Scientist: The starting design is an 80-residue minibinder against an acyl-CoA thioesterase from unclassified Chloroflexota.

The target sequence is MKLEALPRITASHLVKSIDLNHHGTLFAGRMAEWLVEAGFMTARQALNCTPDRLVCVRLHGMDFRKSVVGGETLVMEGRIAYVGRSSITVYVEAWPLRGENAVSTNGFVSFVHIMDERATPHGLEIEPPTEPEAKALWDLVVAERQRR

The binder starts as MTLEELDALFAKAATDDELWNKLAEGAKAFLKEKGGDGDFPAENIDIDSMPRESAIMFLSSFGPPTAQKFADTIGAYLKS

Predicted complex (target, then binder):
Amino acid sequence: MKLEALPRITASHLVKSIDLNHHGTLFAGRMAEWLVEAGFMTARQALNCTPDRLVCVRLHGMDFRKSVVGGETLVMEGRIAYVGRSSITVYVEAWPLRGENAVSTNGFVSFVHIMDERATPHGLEIEPPTEPEAKALWDLVVAERQRR
Amino acid sequence: MTLEELDALFAKAATDDELWNKLAEGAKAFLKEKGGDGDFPAENIDIDSMPRESAIMFLSSFGPPTAQKFADTIGAYLKS
């Protein structure tokens, strides 16, 4: 199957006063929670599996470029970056709906497919991409996996 | 330590490699003990995979209860 055939997931969040840290910006835990949720929804859609089959194992390559303030609507898009035998990595981008900034945060969320608490093949086989943008994300994940 | 003091340390760490290395090690220890400020897998955050400025922004952005716990942990770590 081609990577481009996999769906992308979009989510939106209103940043409320309860989501703010002492700087008046979206607090780190909430941001990370939303990024993992976007990644999870994207990975589940791609694998068509039940929620108990996926565990988040890593947030990596995260680039937090700009703070997000209260009252903003934060949009996130997840797309599959890499598919291993038992693993799947989602690339997530997030931006506020102001129109002037493209991306305020981006990075990778990696999941492992499990059964009975053991890594288990998920059955999705994806050809390494040749399209430049997709190949760049795939190659970044491959390089990061080799570093570990 | 106070949150203002912690903010000042991270501001200095943006250009001070030795200080940054110390703070990053303390931060990883904090995250490993599930010290994050939400319902996410804090132990799975890979600080070493982030640009320094990005890691500083993330670590400076914890919510109030967790931010103070983090500041106290870093303060203790730096004294050890």

How does it sit?

Colleague: A binder loop runs along the target's strand at C56 to H60, pairing backbones with L59, while binder F40 rests against a target helix. The binder's third helix lies across target A28 and the loop around F64, and its first helix reaches target H22 and H23. All structures and binding changes here are computed predictions, not measurements. Each variant is compared with the template, the best design so far.

Scientist: What happens with F40L and I45T in the binder?

Colleague: The pair is predicted to destabilize the complex. The F40 ring lies against target G29, A32 and E33, whereas leucine finds no lasting contact. Threonine only grazes target L59, which isoleucine covered. Both substitutions give up nonpolar contact, so either could be responsible.

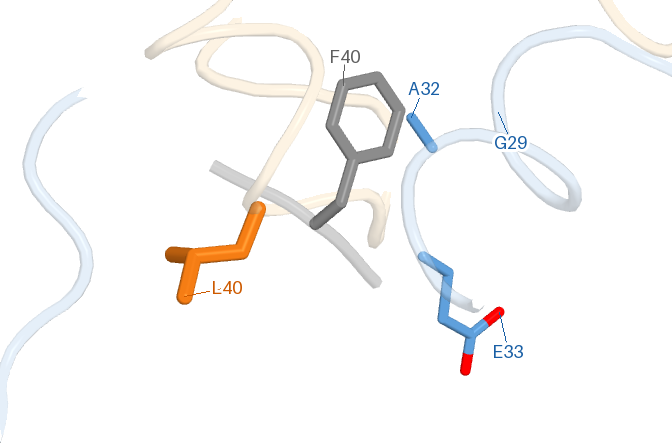
F40L beside target G29, A32 and E33, with the old side chain gray, the new one orange and target residues blue. Dashes in these pictures mark polar contacts in a single prediction; the text counts only contacts that most of the models share.

Scientist: And D37E, N44Y and A67G?

Colleague: That variant is predicted to bind more weakly. The longer glutamate loses D37's contact with target F27 and its hydrogen bond to the G29 backbone. Tyrosine keeps the backbone pairing with target L59 and reaches R58, but drops a hydrogen bond to C56. Position 67 hardly touched the target anyway.

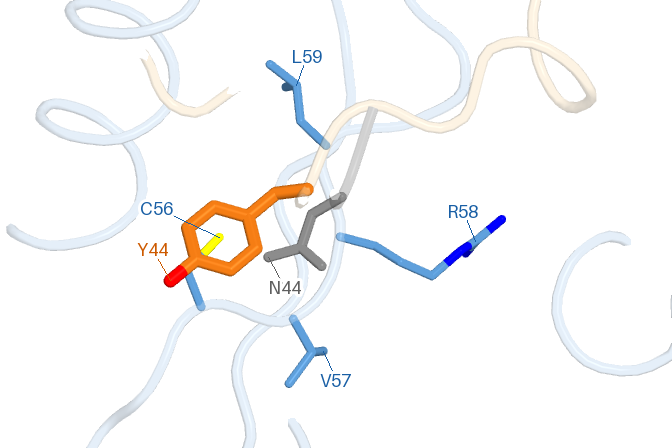
N44Y beside target C56, V57, R58 and L59.

Scientist: What about M50H, S54N and M57Q?

Colleague: They are predicted to destabilize the complex greatly, leaving no reliable placement for the binder. In the template, both methionines lie against target F64, and S54 hydrogen-bonds to the backbone of target M62 and F64. More polar replacements may suit that greasy patch poorly.

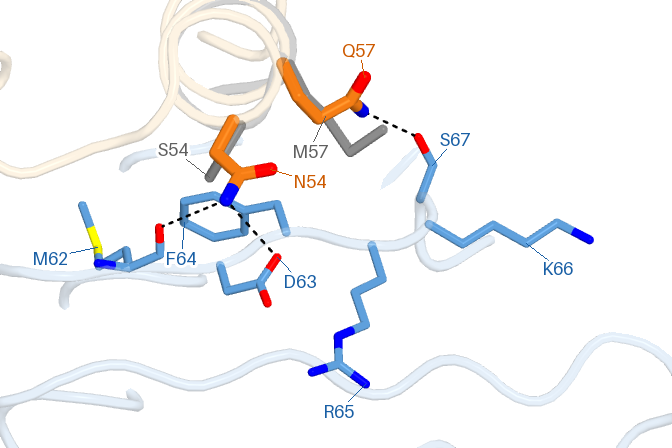
S54N and M57Q near the target stretch from M62 to S67.

Scientist: How does F40Y do alone?

Colleague: It is predicted to stabilize the complex, and becomes the template. Tyrosine keeps a ring against target G29 and A32, whose small size leaves room for a flat side chain. Contact with target E33 passes to binder D39. The contacts don't show why the added hydroxyl helps.

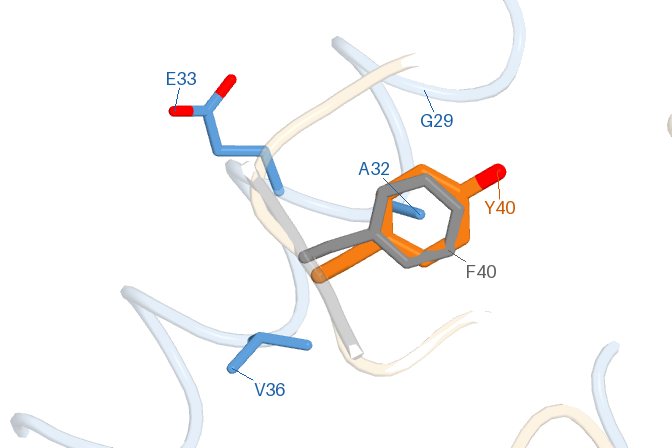
F40Y with target G29, A32, E33 and V36.

Scientist: What do D46N and F58G do?

Colleague: Predicted binding is much weaker, and the binder's position becomes uncertain. Asparagine lacks the charge behind D46's salt bridge to target R58, while glycine removes the ring that covered target A28 and F64. Either loss could be costly.

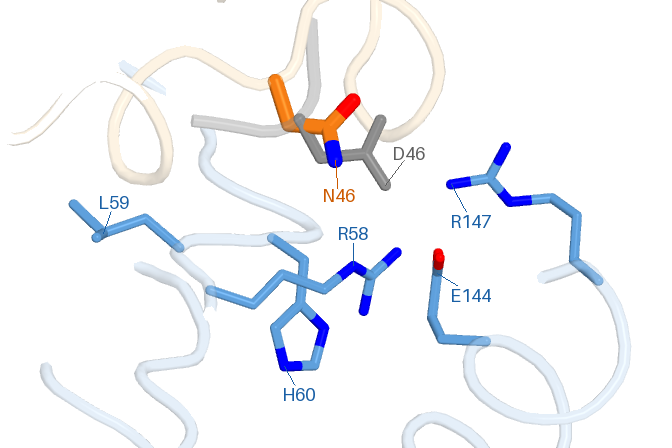
D46N, overlaid on the earlier pose, near target R58, L59, H60, E144 and R147.

Scientist: Suppose we take D37N and S49P.

Colleague: The complex is predicted to be far less stable. Asparagine loses D37's hold on target F27 and G29. Proline, with no hydroxyl or backbone NH to donate, loses S49's hydrogen bond to the target G61 backbone. Binder Y40 also leaves the target helix.

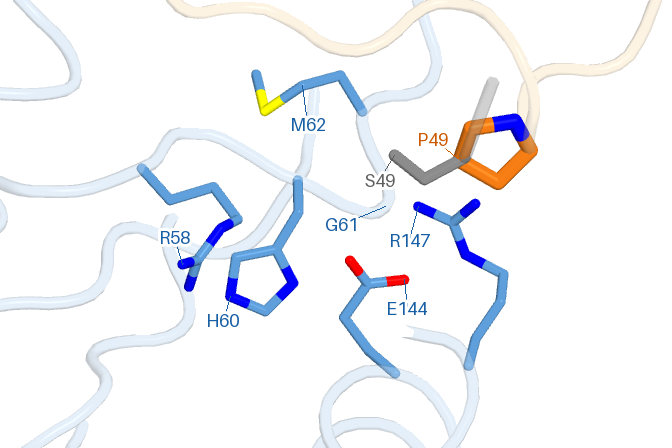
S49P near target H60, G61 and R147.

Scientist: What about S61R with G63S?

Colleague: This variant is predicted to bind more tightly, so both carry forward. Arginine preserves the backbone hydrogen bonds to target N21 and A28 and adds one to S67. Serine settles against target F27, which glycine only brushed. Either addition might explain the gain.

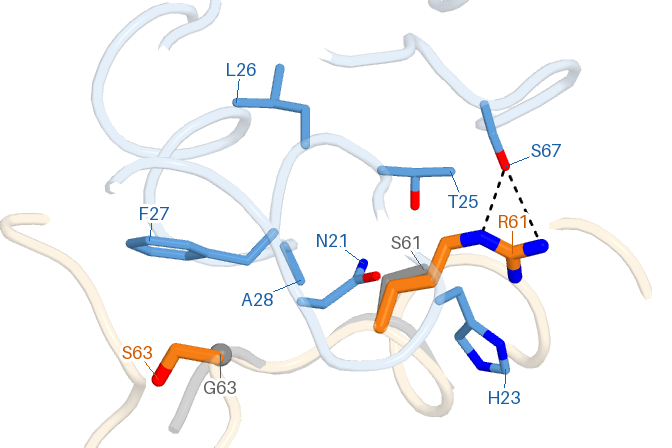
S61R and G63S with target N21, F27, A28 and S67.

Scientist: And Y40F, N44L and M57E?

Colleague: Together they are predicted to stabilize the complex, giving a new template. The restored phenylalanine reaches target E33 and L59 as well as G29 and A32. Leucine lies against target C56 and V57, giving up a hydrogen bond but keeping the L59 backbone pairing. Glutamate retains contact with target F64 and loses K66. Since tyrosine was favored alone, the other substitutions may supply the gain or change which ring fits.

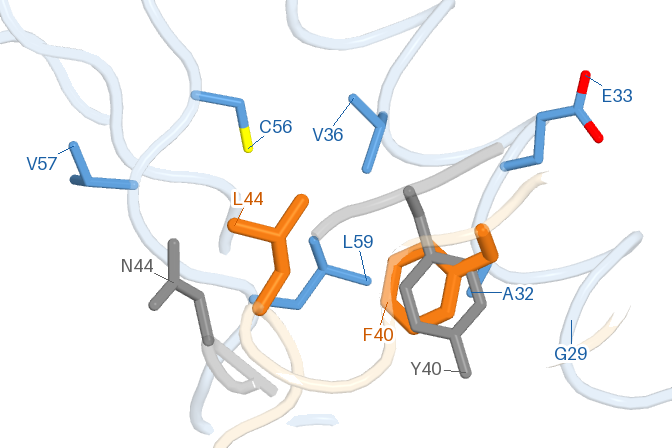
Y40F and N44L with target G29, A32, C56, V57 and L59.

Scientist: How do D46E, D48E and S49H fare?

Colleague: They are predicted to weaken binding severely, and no dependable arrangement emerges. In the template, D46 forms salt bridges with target R58 and R147, S49 sits against target H60, and D48 has no regular partner. The charges are preserved, so longer or bulkier side chains may fit this loop badly.

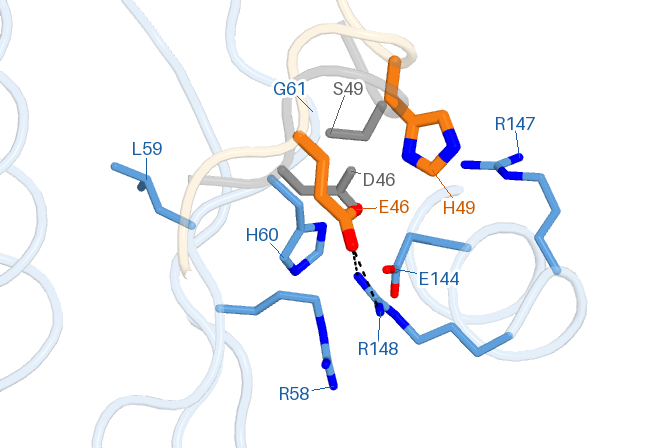
D46E and S49H near target R58, H60, G61 and R147.

Scientist: What comes of M50G and S63A?

Colleague: A large predicted destabilization, with the docking left unresolved. Glycine removes the side chain that covered target M62 and F64, and alanine strips the hydroxyl from a residue beside target F27. The methionine looks the greater loss, but that is an inference.

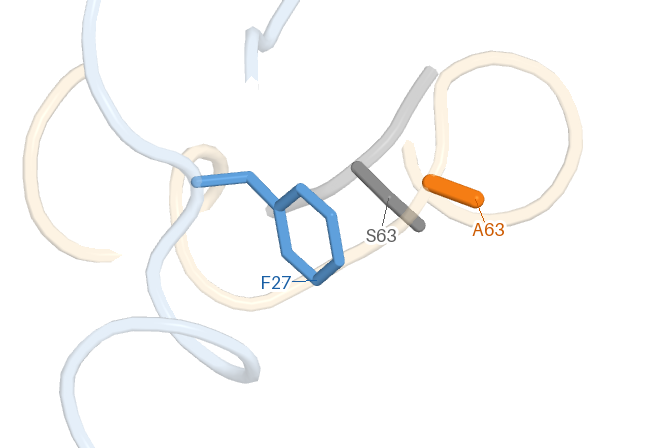
S63A, overlaid on the earlier pose, beside target F27.

Scientist: And S49E with S54N?

Colleague: The variant is predicted to bind much more weakly. Glutamate gains a salt bridge to target R147 but abandons H60 and G61, and binder D46 loses its bridge to target R58. Asparagine hydrogen-bonds to target D63 while losing the bond to the F64 backbone. The new polar contacts apparently don't make up for the old.

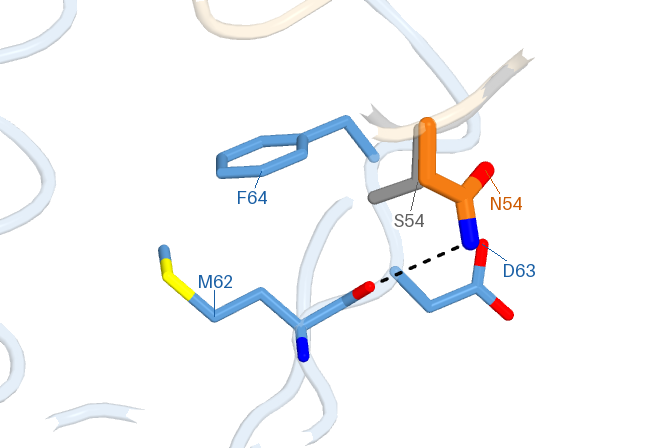
S54N with target M62, D63 and F64.

Scientist: What if S54N comes with R61S?

Colleague: That is also predicted to destabilize the complex sharply. N54 again misses the target F64 backbone, and binder M50 loses contact with that residue. Serine at 61 keeps the backbone bonds to target N21 and A28. This casts suspicion on N54, without isolating it.

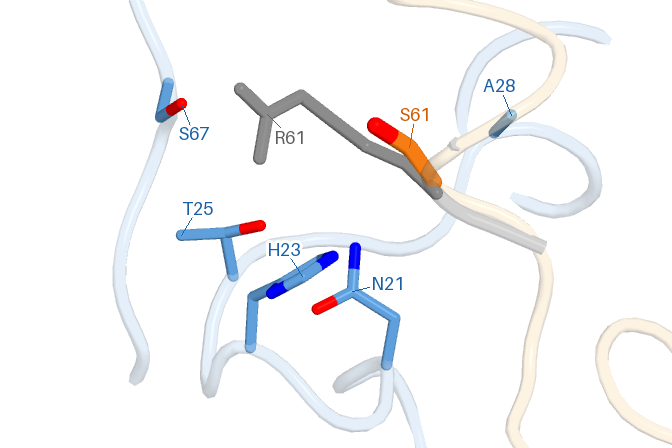
R61S near target N21, A28 and S67.

Scientist: How about D37A, I45V and S54A?

Colleague: Binding is predicted to be far weaker. Alanine at 37 loses target F27 and G29. Alanine at 54 still touches target D63 but, lacking a hydroxyl, gives up the bonds to the M62 and F64 backbone. Valine keeps contact with target L59, so the alanines seem likelier causes.

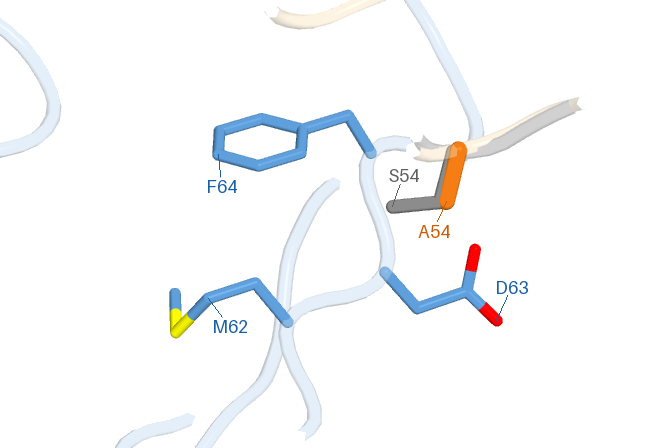
S54A with target M62, D63 and F64.

Scientist: What do R61G and F62L do?

Colleague: They are predicted to stabilize the complex, and both enter the template. Glycine keeps the bonds to target N21 and A28, which need only backbone. Leucine merely skims target A28, where phenylalanine rested. Meanwhile binder F40 gains target V36 and binder F58 gains target M62, so less bulk here may let the rest seat better.

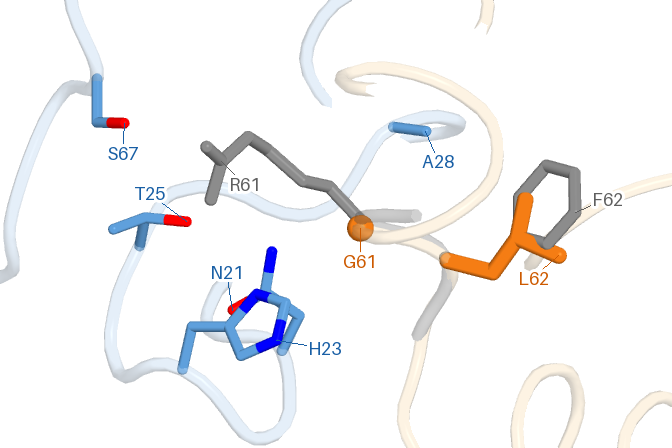
R61G and F62L near target N21, A28 and S67.

Scientist: And F40R with S49Y?

Colleague: The pair is predicted to bind much more weakly. Arginine touches target A32 and E33 without forming a salt bridge, and loses G29, V36 and L59. Tyrosine meets target E144 and R147 in place of H60 and G61. Both close-fitting contacts are disrupted, so the blame can't be divided.

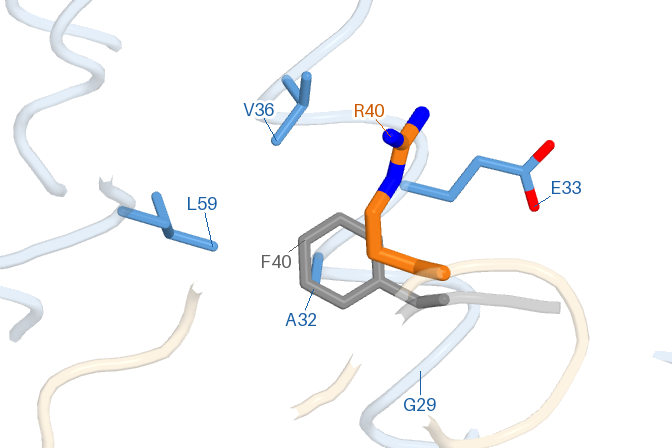
F40R with target G29, A32, E33, V36 and L59.

Scientist: What about L44E, D46L and E57Q?

Colleague: They are predicted to leave the complex much less stable. Glutamate at 44 loses target V57. Leucine at 46 still touches target R58, but the salt bridge and that position's backbone pairing with L59 disappear. Glutamine stays against target F64 without the hydrogen bond to S67. A looser grip on the strand is a plausible cause.

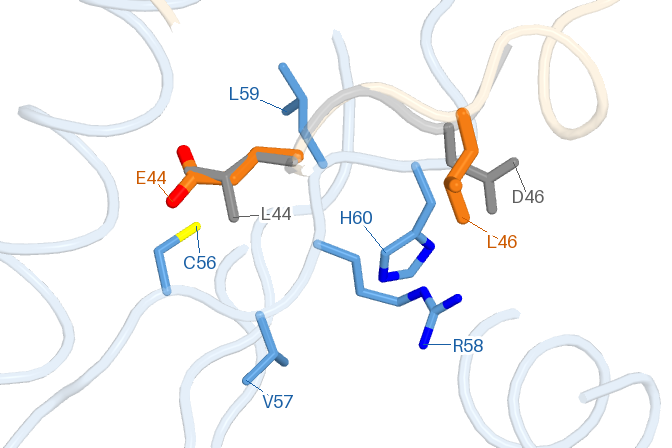
D46L and L44E along the target strand from C56 to H60.

Scientist: How do L3Y and P64I turn out?

Colleague: Predicted binding is far weaker. Tyrosine still meets target H22, and isoleucine keeps proline's contact with target N21 while adding H22. Binder F40 loses target L59, but the contacts don't really explain so large a drop.

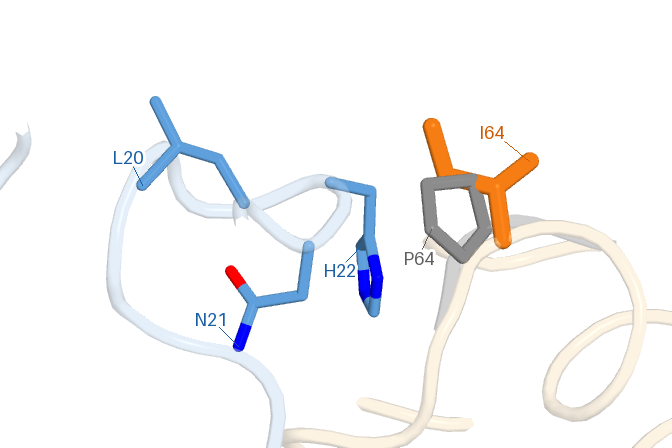
P64I beside target L20, N21 and H22.

Scientist: And D7N, S60A and L62V?

Colleague: These are predicted to destabilize the complex heavily, with no trustworthy binding geometry. D7 hydrogen-bonds to target H22 and H23 in the template, and neutral asparagine may be a weaker acceptor. S60 and L62 contact the target only faintly, though they could help shape the binder.

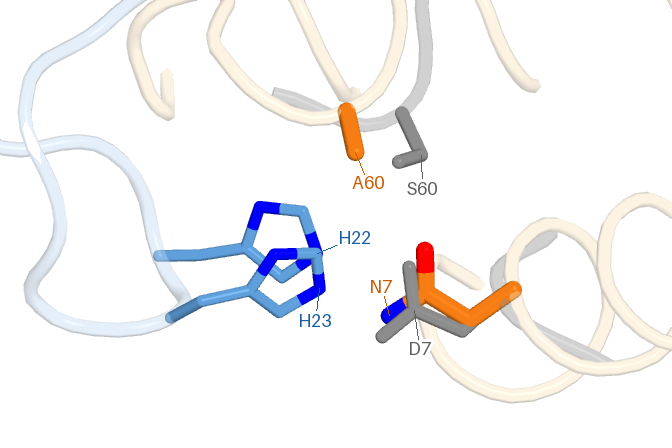
D7N and S60A, overlaid on the earlier pose, near target H22 and H23.

Scientist: What happens with E57P and F58Y?

Colleague: The variant is predicted to bind far more weakly, and where it sits is unclear. E57 touched target F64 and hydrogen-bonded to S67, and proline could also distort the binder's third helix. Tyrosine would bring a hydroxyl into the nonpolar patch of target A28, M62 and F64.

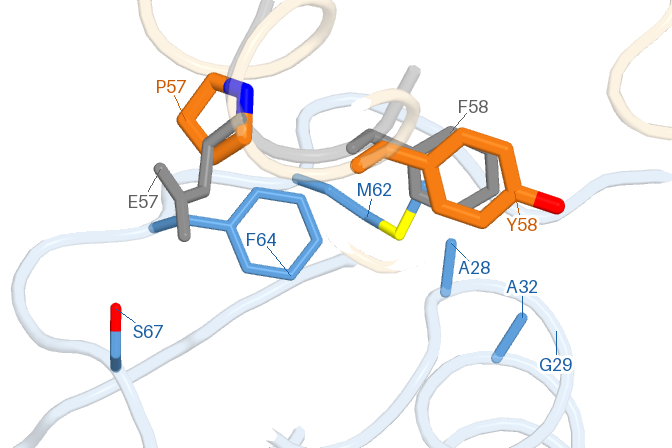
F58Y and E57P, overlaid on the earlier pose, near target A28, M62, F64 and S67.

Scientist: Which design is best overall?

Colleague: The template formed by R61G and F62L. Relative to the start it carries N44L, M57E, S61G, F62L and G63S, and it is predicted to bind much more tightly, with a confidently modelled interface.

Its sequence is MTLEELDALFAKAATDDELWNKLAEGAKAFLKEKGGDGDFPAELIDIDSMPRESAIEFLSGLSPPTAQKFADTIGAYLKS

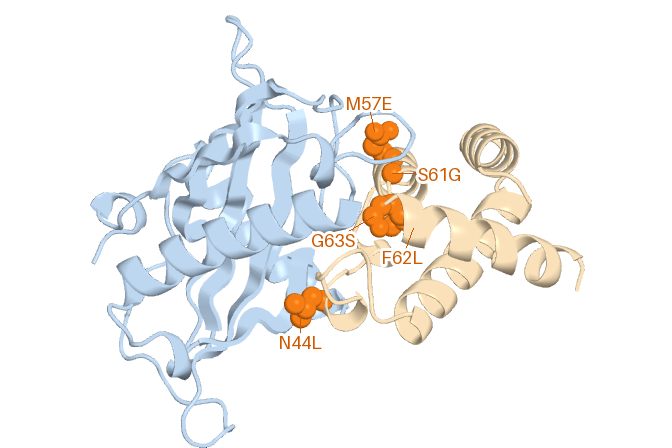
The whole final complex, with the target pale blue, the binder pale orange and side chains that differ from the start as orange spheres.

Scientist: So what does this target want from a binder?

Colleague: The predictions favor nonpolar cover for its exposed patches: an aromatic ring at binder position 40 against target G29 and A32, and binder M50 and F58 around target M62 and F64. Along the target strand, they favor backbone pairing with L59, with leucine at binder 44 and aspartate at 46 for the salt bridge to target R58.

They also favor short polar side chains: binder D37 and S49 for the target backbone at G29 and G61, S54 for target D63 and F64, and D7 for target H22 and H23. Binder position 61 bonds through its backbone, so glycine can serve, alongside L62 and S63.

The changes to avoid are enlarging S49 or S54, replacing those aspartates, and stripping nonpolar bulk from 40, 50 or 58. Most of these came in combination with other substitutions, so the overall pattern is firmer than the case for any single position.